# Nanobody replacements against a RidA family protein

Target, a RidA family protein: MKKSIVPEEFRHYFSDWHFSPVIEADGTVYLSGVTAARKDKPISKHPEEQFHDAFYKLGVYLKAAGLDYENIVEMTTFHIDLKKHIDVFSKVKDEYVKAPYPAWSAIGVAEFIPENALVEMRIVAKR

Starting nanobody (both chains numbered sequentially): QVQLQESGGGLVQPGGSLRLSCAASGTIVSRRYMGWYRQAPGKERELVASISSKGDTSYAESVEGRFTISRDNVKNTLYLQMNSLKPEDTAMYYCRDFHTDSWGQGTQVTVSS

Computed backbone of the complex, before any changes:
């Protein structure tokens, strides 16, 4: 019914944290929340660099499912200090996500589990 | 496969200038967010300059006004012009293509008398 897709670089999410980076069901692809976190590397404190790192990771998840950014249909993005960072985040998003654009909600939150994370992205994609 | 190769490093006196080059293949420099990083011995690698696909640039405080990032679309090459060099700029310098998380091998810049 559902298919778990685990990029090799993020195998520890499946093996240690017991969640799937990517789940496919009936041609719809659901991504676990994407931050800039990578194993054994600190998240950059520089917002623009961190946002690019997060989009790289998003690309790795999508590619593992045989997809790309153009397959994104819905984005929910969660932000620390949303109003302070949203202009930079939007500029970075435009480097990866092109027209026709996915549905998008941007929401401020208090904190994330990874140290220094400023954004987490909840993504739904479609073949 | 993306390949990045830095060049142009060397030994220079304080106050001098160098221009670093990053030749790219397997990626199009003008269509990517690109950056120059440096790493001094015993320090973490730090982003010193970046340029977006639209040509917007950003600089670390420590180098602003002295360094300029640019690119040549015909040669598919990223540049870092470093002026008014200080001993604190001594480091291995790397270019990065953020889209693929690709790095060059680095070029050494040494600023000393």
């Amino acid at each position: 019914m559902k298919k778990s897709i685990v990029p090799e670089e993020f195998r520890h999410y499946f093996s240690d944290w017991h969640f799937s980076p990517v789940i496919e069901a009936d041609g719809t692809v659901y991504l676990s929340g994407v931050t800039a976190a990578r194993k054994d590397k600190p998240i950059s404190k520089h917002p623009e660099e961190q946002f690019h790192d997060a989009f790289y990771k998003l690309g790795v998840y999508l590619k593992a499912a045989g997809l790309d950014y153009e397959n994104i249909v819905e984005m929910t993005t969660f932000h620390i200090d949303l109003k302070k960072h949203i202009d930079v985040f939007s500029k970075v998003k435009d480097e990866y996500v092109k027209a026709p654009y996915p549905a998008w909600s941007a929401i401020g939150v208090a904190e994330f589990i990874p140290e220094n994370a400023l954004v987490e992205m909840r993504i739904v994609a479609k073949r | 496969q993306v390949q990045l190769q830095e060049s142009g490093g060397g030994l220079v006196q304080p106050g001098g200038s160098l221009r670093l080059s990053c030749a790219a293949s397997g990626t199009i420099v003008s269509r990517r967010y690109m950056g120059w990083y440096r790493q001094a011995p015993g320090k973490e690698r730090e982003l010193v300059a970046s340029i977006s696909s639209k040509g917007d640039t950003s600089y670390a405080e420590s180098v602003e006004g002295r360094f300029t990032i640019s690119r040549d679309n015909v040669k598919n090459t990223l540049y870092l012009q470093m002026n008014s060099l200080k001993p604190e700029d001594t480091a291995m310098y790397y270019c990065r293509d953020f889209h693929t998380d690709s790095w060059g091998q680095g070029t050494q810049v040494t600023v000393s008398s």

All structures here are modeled, and every verdict on binding is a prediction drawn from them, not a measurement.

## Glycine in place of Tyr33

The nanobody's Tyr33, in CDR1, rests against target Glu48 and His52. Replacing it with glycine is predicted to stabilize the complex. The Gly33 backbone hydrogen-bonds to target Glu95, while nanobody Ser50 gains a hydrogen bond to Glu48 and nanobody Arg96 a salt bridge to Glu49. Removing the ring probably lets these polar groups reach the target's acids. This mutant becomes the parent sequence.

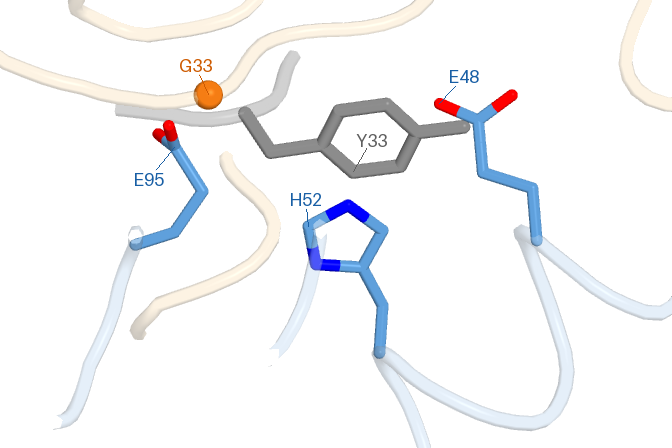
Glycine in place of Tyr33, with the old side chain gray, the new residue orange, and target Glu48, His52 and Glu95 blue. Each close-up shows one of several predicted models, with close polar atoms joined by dashes; the text counts only contacts that most of the models share.

## Isoleucine in place of Thr100

Thr100, in CDR3, only grazes target Tyr56. With isoleucine here, predicted binding is severely impaired. The graze persists and nanobody Leu47 and Phe98 gain contacts, but target Glu49 loses its hydrogen bond from Tyr37 and its salt bridge from Arg96. The cost may therefore be indirect.

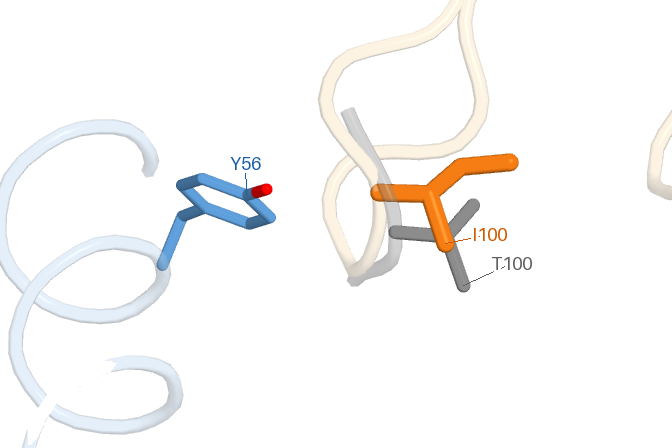
Isoleucine in place of Thr100, with target Tyr56.

## Tyrosine in place of Thr100

The same nanobody threonine, at the edge of target Tyr56, becomes tyrosine. This is a predicted downgrade to binding. The new ring also just brushes Tyr56, so the contacts do not explain the loss.

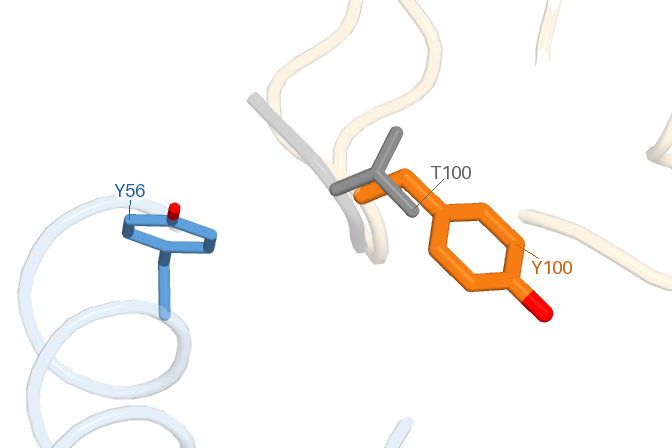
Tyrosine in place of Thr100, with target Tyr56.

## Lysine in place of Ser52

Ser52, in CDR2, lightly touches target Glu95. Lysine here greatly destabilizes the modeled complex. No reliable binding arrangement emerges; possibly the long side chain does not fit, despite a charge that complements the glutamate.

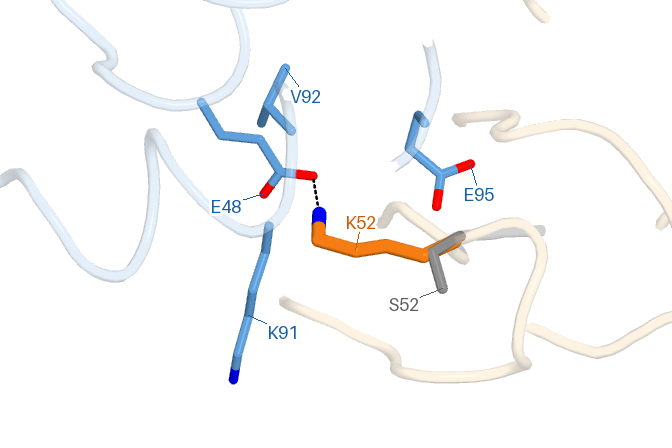
Lysine in place of Ser52, with target Glu48, Lys91, Val92 and Glu95.

## Tyrosines in place of Gly33 and Ser58, proline in place of His99, serine in place of Thr100

In the parent sequence, Gly33 and Ser58 hydrogen-bond to target Glu95 and Glu48 respectively, His99 lies against target Tyr69 and Tyr96, and Thr100 grazes target Tyr56. Predicted binding under the four replacements is badly impaired.

Tyr33 returns to target Glu48 and His52, Tyr58 meets target His46, and Pro99 and Ser100 make only glancing contacts. The bonds that Ser50 and Arg96 gained with glycine disappear, as does the Ser53 backbone bond to Glu95. Restoring Tyr33 likely contributes, though its share is not isolated.

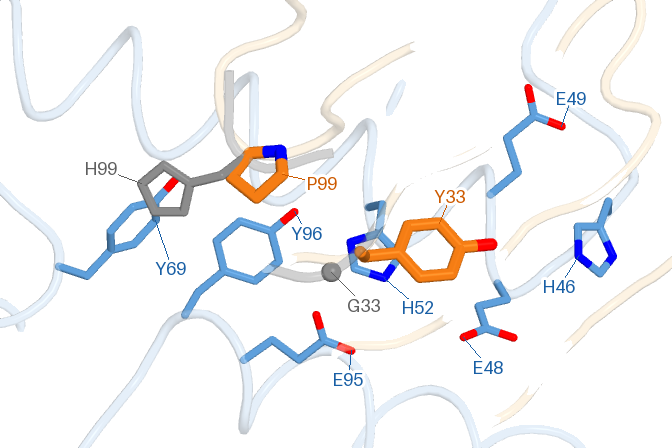
Tyrosine in place of Gly33 and proline in place of His99, with target residues including Glu48, His52 and Tyr96.

## Isoleucine in place of Ser52

Nanobody Ser52, just within reach of target Glu95, becomes isoleucine. The prediction is a large downgrade. Ile52 presses against Glu95, and covering a carboxylate with hydrocarbon probably displaces water without offering a hydrogen bond in return.

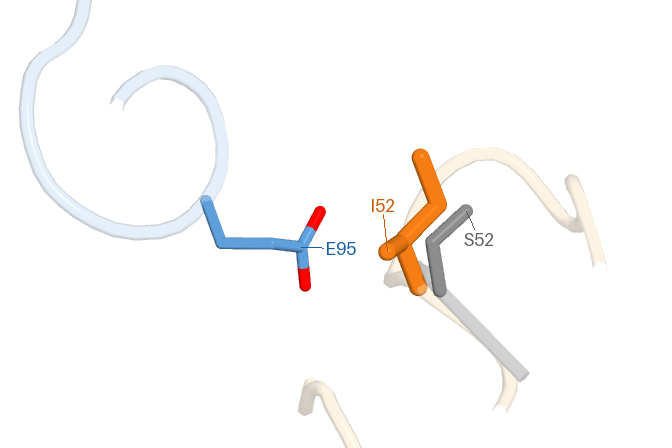
Isoleucine in place of Ser52, with target Glu95.

## Arginine in place of Ser53

Ser53, in CDR2, hydrogen-bonds to target Glu95 through both backbone and hydroxyl. Arginine is predicted to destabilize the complex greatly. It keeps the backbone bond and adds one to the backbone of target Asp94, but loses the side-chain bond to Glu95 and lies against target Lys98. That loss and the repulsion between positive charges plausibly outweigh the gain.

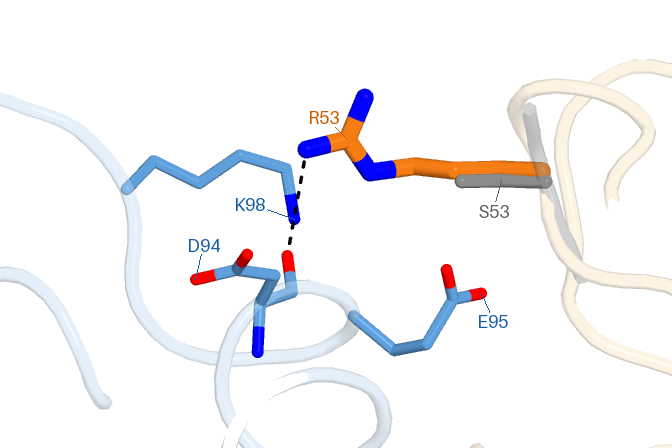
Arginine in place of Ser53, with target Asp94, Glu95 and Lys98.

## Tyrosine in place of Gly33, aspartate in place of Ser58, arginine in place of His99, asparagine in place of Asp101

Nanobody Gly33 and Ser58 bond to target Glu95 and Glu48, and His99 contacts target Tyr69 and Tyr96. Asp101, in CDR3, forms a salt bridge with target Arg38 and leans on target Tyr56. Computed binding for this mutant is impaired.

Tyr33 hydrogen-bonds to Glu48 and Arg99 to the Glu95 backbone. However, Asp58 puts a negative charge beside Glu48, nanobody Ser50 loses its bond to that glutamate, and Asn101 gives up the salt bridge. Poorer charge matching may contribute, but the effects cannot be separated.

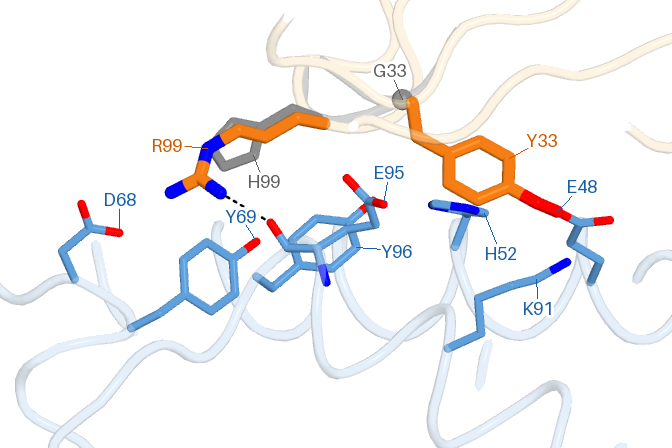
Arginine in place of His99 and tyrosine in place of Gly33, with target residues including Glu48, Glu95 and Tyr96.

## Tryptophan in place of Gly33

Nanobody Gly33, whose backbone bonds to target Glu95, becomes tryptophan. Think of this as a predicted downgrade. The indole hydrogen-bonds to target Glu48 and also touches His52, Lys91, Val92 and Glu95, yet the backbone bonds from nanobody positions 33 and 53 to Glu95 are gone. Like tyrosine, it may hold the loops away from that glutamate.

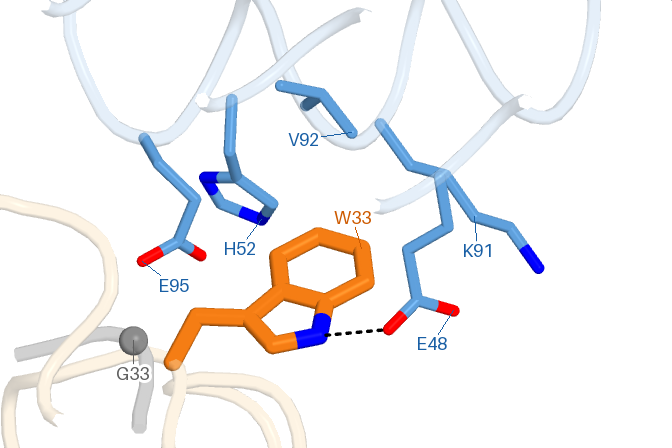
Tryptophan in place of Gly33, with target Glu48, His52, Lys91, Val92 and Glu95.

## Aspartate in place of Ser50

Ser50, in CDR2, hydrogen-bonds to target Glu48. Aspartate strongly destabilizes the predicted complex. The model cannot place this mutant with confidence, but exchanging a hydrogen-bond donor for a negative charge beside a glutamate is a likely cause.

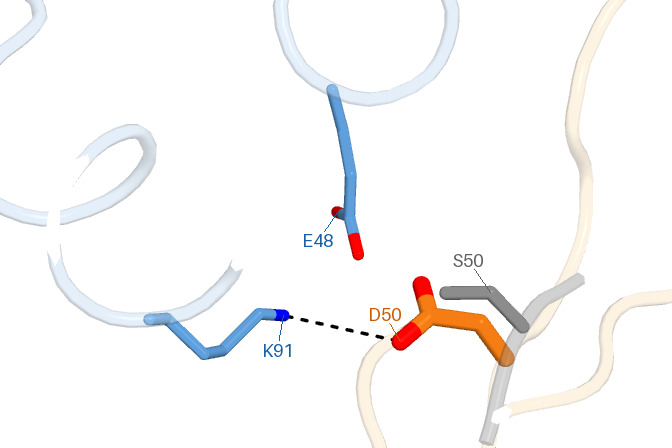
Aspartate in place of Ser50, with target Glu48 and Lys91.

## Lysine in place of Gly33

Nanobody Gly33 reaches target Glu95 through its backbone. With lysine here, binding is expected to be severely impaired. The modeled arrangement is too uncertain to assign contacts. Together with tyrosine and tryptophan, lysine suggests that bulk is unwelcome here even when its charge suits the nearby acids.

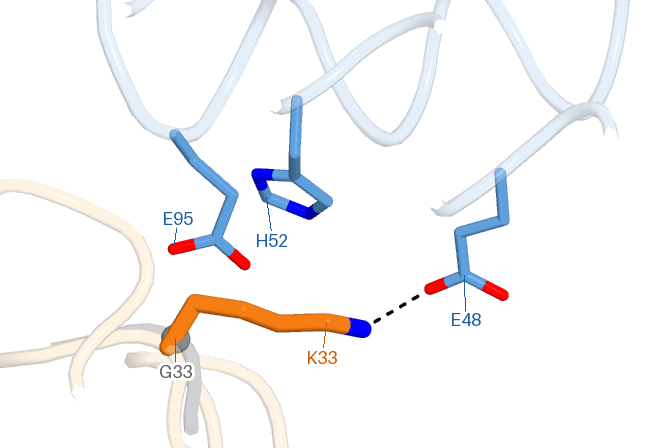
Lysine in place of Gly33, with target Glu48, His52 and Glu95.

## Isoleucine in place of Lys54

Lys54, in CDR2, skims target Asp94 and Glu95. Isoleucine is a large downgrade to predicted binding. It makes no consistent target contact, and nanobody Arg96 loses its salt bridge to Glu49. The lysine probably supplies an attraction to the acidic patch that its light contact understates.

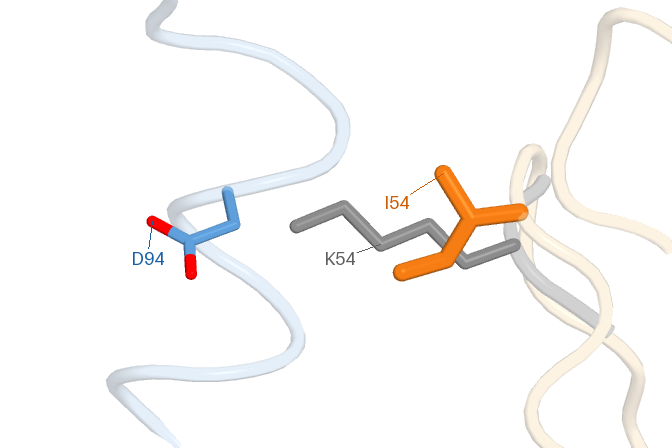
Isoleucine in place of Lys54, with target Asp94.

## Asparagine in place of Ser52

Nanobody Ser52, at the fringe of target Glu95, becomes asparagine. The replacement stabilizes the modeled complex. Asn52 settles against Glu95, as isoleucine does, but a compact polar amide is presumably a better neighbor for a carboxylate, and easier to fit than lysine. Asn52 joins Gly33 in the parent sequence.

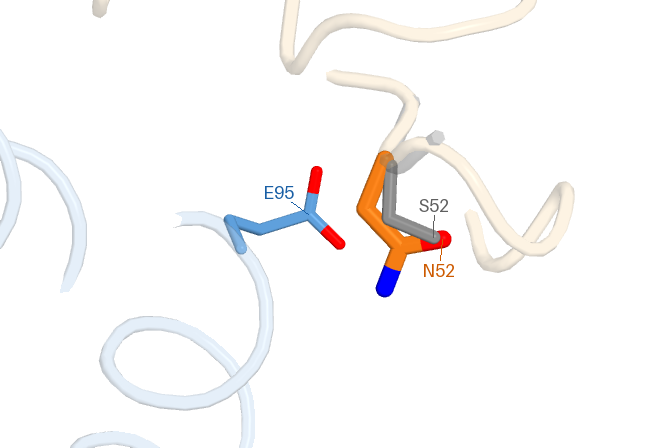
Asparagine in place of Ser52, with target Glu95.

## Serine in place of Thr100

Nanobody Thr100 brushes target Tyr56. With serine, predicted binding is essentially preserved. The faint contact remains, suggesting that the methyl group is dispensable if the residue stays small and polar. The parent sequence keeps threonine.

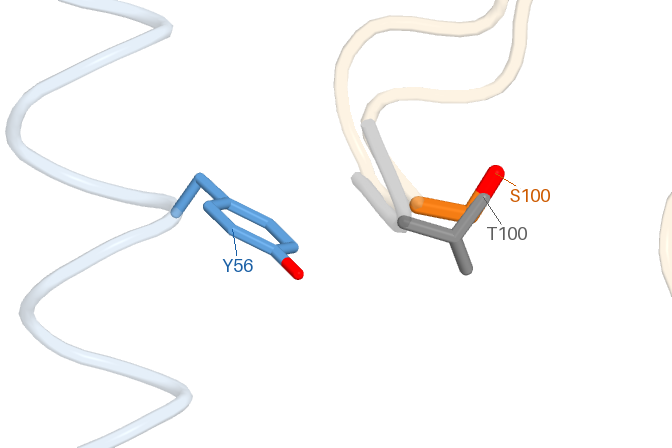
Serine in place of Thr100, with target Tyr56.

## Serines in place of Arg32 and Thr100, isoleucine in place of Ser50, arginine in place of His99

Arg32, in CDR1, grazes target Glu95, as Thr100 does target Tyr56. Nanobody Ser50 hydrogen-bonds to target Glu48, and His99 rests on target Tyr69 and Tyr96. Together, the replacements are a predicted upgrade.

Arg99 hydrogen-bonds to the Glu95 backbone and stays against Tyr96. Ile50 lies against Glu48, which gains a hydrogen bond from nanobody Ser58, and framework Leu47 meets target His46. Both new serines touch only lightly. Better packing and the arginine's bond may help, but no single replacement can take the credit. All four enter the parent sequence.

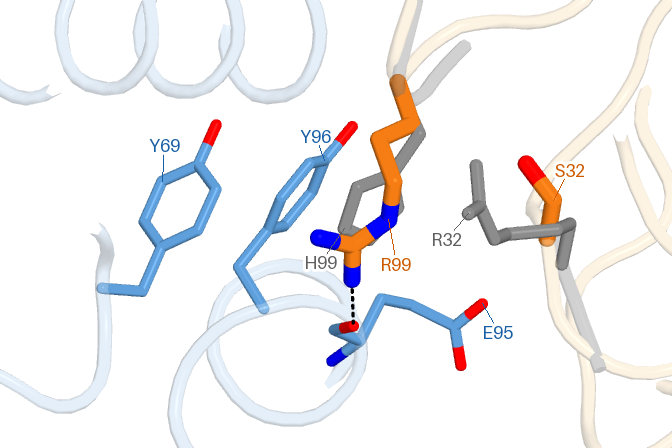
Arginine in place of His99 and serine in place of Arg32, with target Tyr69, Glu95 and Tyr96.

## Leucine in place of Ile50, lysines in place of Arg96 and Ser100, glycine in place of Asp101

Nanobody Ile50 contacts target Glu48, and Arg96 forms salt bridges with target Glu49 and Asp53. Ser100 skims target Tyr56, while Asp101 leans on that ring and pairs with target Arg38. The replacements are predicted to destabilize the complex.

Leu50 still meets Glu48, but Lys96 pairs only with Asp53, and Lys100 and Gly101 merely brush Tyr56. The missing salt bridges are a plausible cause, though not an isolated one.

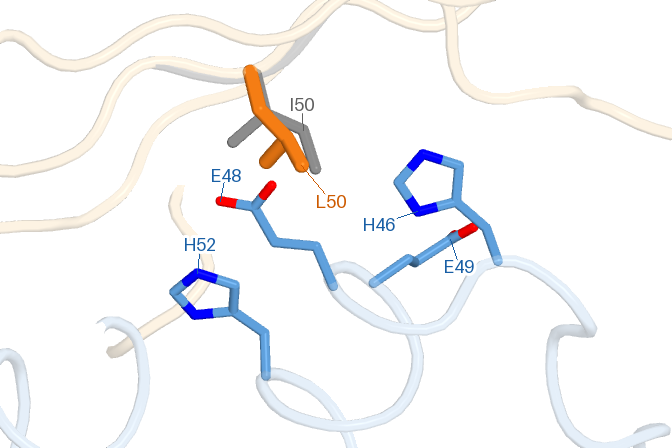
Leucine in place of Ile50, with target His46, Glu48, Glu49 and His52.

## Leucine in place of Asp101

Nanobody Asp101, partner to target Arg38 and Tyr56, now changes alone. Modeled binding with leucine is impaired. The nanobody shifts, and Leu101 lies against target Tyr56, Gly59, Val60 and Lys63. New hydrogen bonds form elsewhere, but the Arg38 salt bridge is lost, framework Tyr37 leaves Glu49, and framework Leu47 leaves His46. The added contacts apparently do not repay these losses.

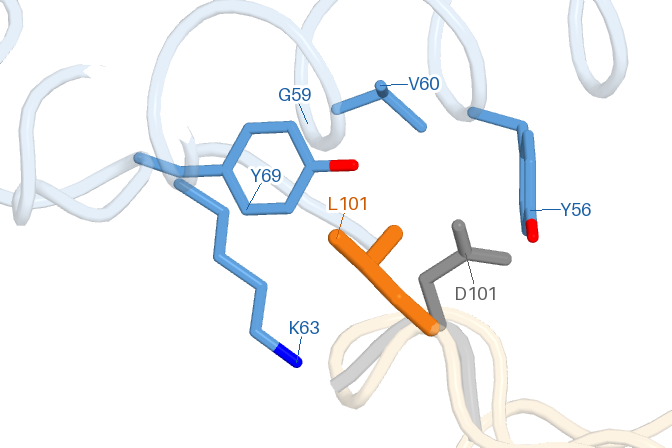
Leucine in place of Asp101, with the old binder laid onto the new pose beside target Tyr56, Gly59, Val60 and Lys63.

## Serine in place of Asn52, asparagine in place of Ser53, tyrosine in place of Phe98, proline in place of Arg99

In the current parent sequence, Asn52 lightly touches target Lys91 and Glu95, Ser53 and Arg99 hydrogen-bond to Glu95, and Phe98 rests on target His52. This mutant is a predicted downgrade.

Tyr98 keeps the His52 contact, but Asn53 meets Glu95 without hydrogen bonds, and Ser52 and Pro99 hardly reach the target. Nanobody Lys54 also loses a salt bridge it has by now formed with Asp94. A looser hold on this acidic patch is the likely collective cause.

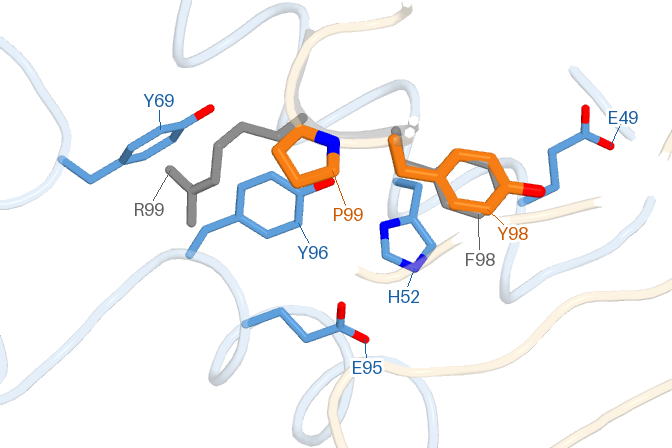
Tyrosine in place of Phe98 and proline in place of Arg99, with target residues including His52, Glu95 and Tyr96.

## The final sequence and what the predictions favor

The best design carries Ser32, Gly33, Ile50, Asn52, Arg99 and Ser100. It is predicted to bind far better than the starting nanobody, with a confidently modeled interface.

Final nanobody: QVQLQESGGGLVQPGGSLRLSCAASGTIVSRSGMGWYRQAPGKERELVAIINSKGDTSYAESVEGRFTISRDNVKNTLYLQMNSLKPEDTAMYYCRDFRSDSWGQGTQVTVSS

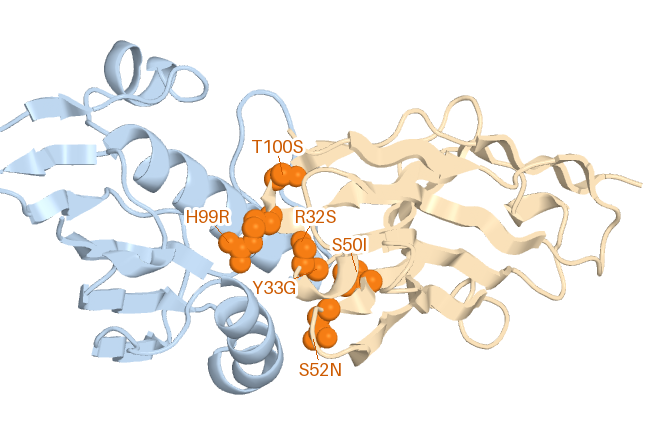
The final complex, with the target pale blue, the nanobody pale orange, and side chains that differ from the start as orange spheres.

On this largely helical, acidic site, the predictions favor matched charges and well-placed hydrogen bonds. Nanobody Arg96 pairs with target Glu49 and Asp53, Lys54 with target Asp94, and Asp101 with target Arg38. The hydroxyls of nanobody Tyr37, Ser53 and Ser58 serve target Glu49, Glu95 and Glu48 respectively, and the ring of Phe98 covers target His52.

Elsewhere on the nanobody, the models prefer glycine at 33, a compact amide at 52 and a small polar residue at 100. Isoleucine at 50 and arginine at 99 are supported only as part of a combination. The predictions argue against bulk at 33 or 100, lysine or isoleucine at 52, arginine at 53, an acid beside target Glu48, and trading the charges at 54 or 101 for hydrophobic side chains.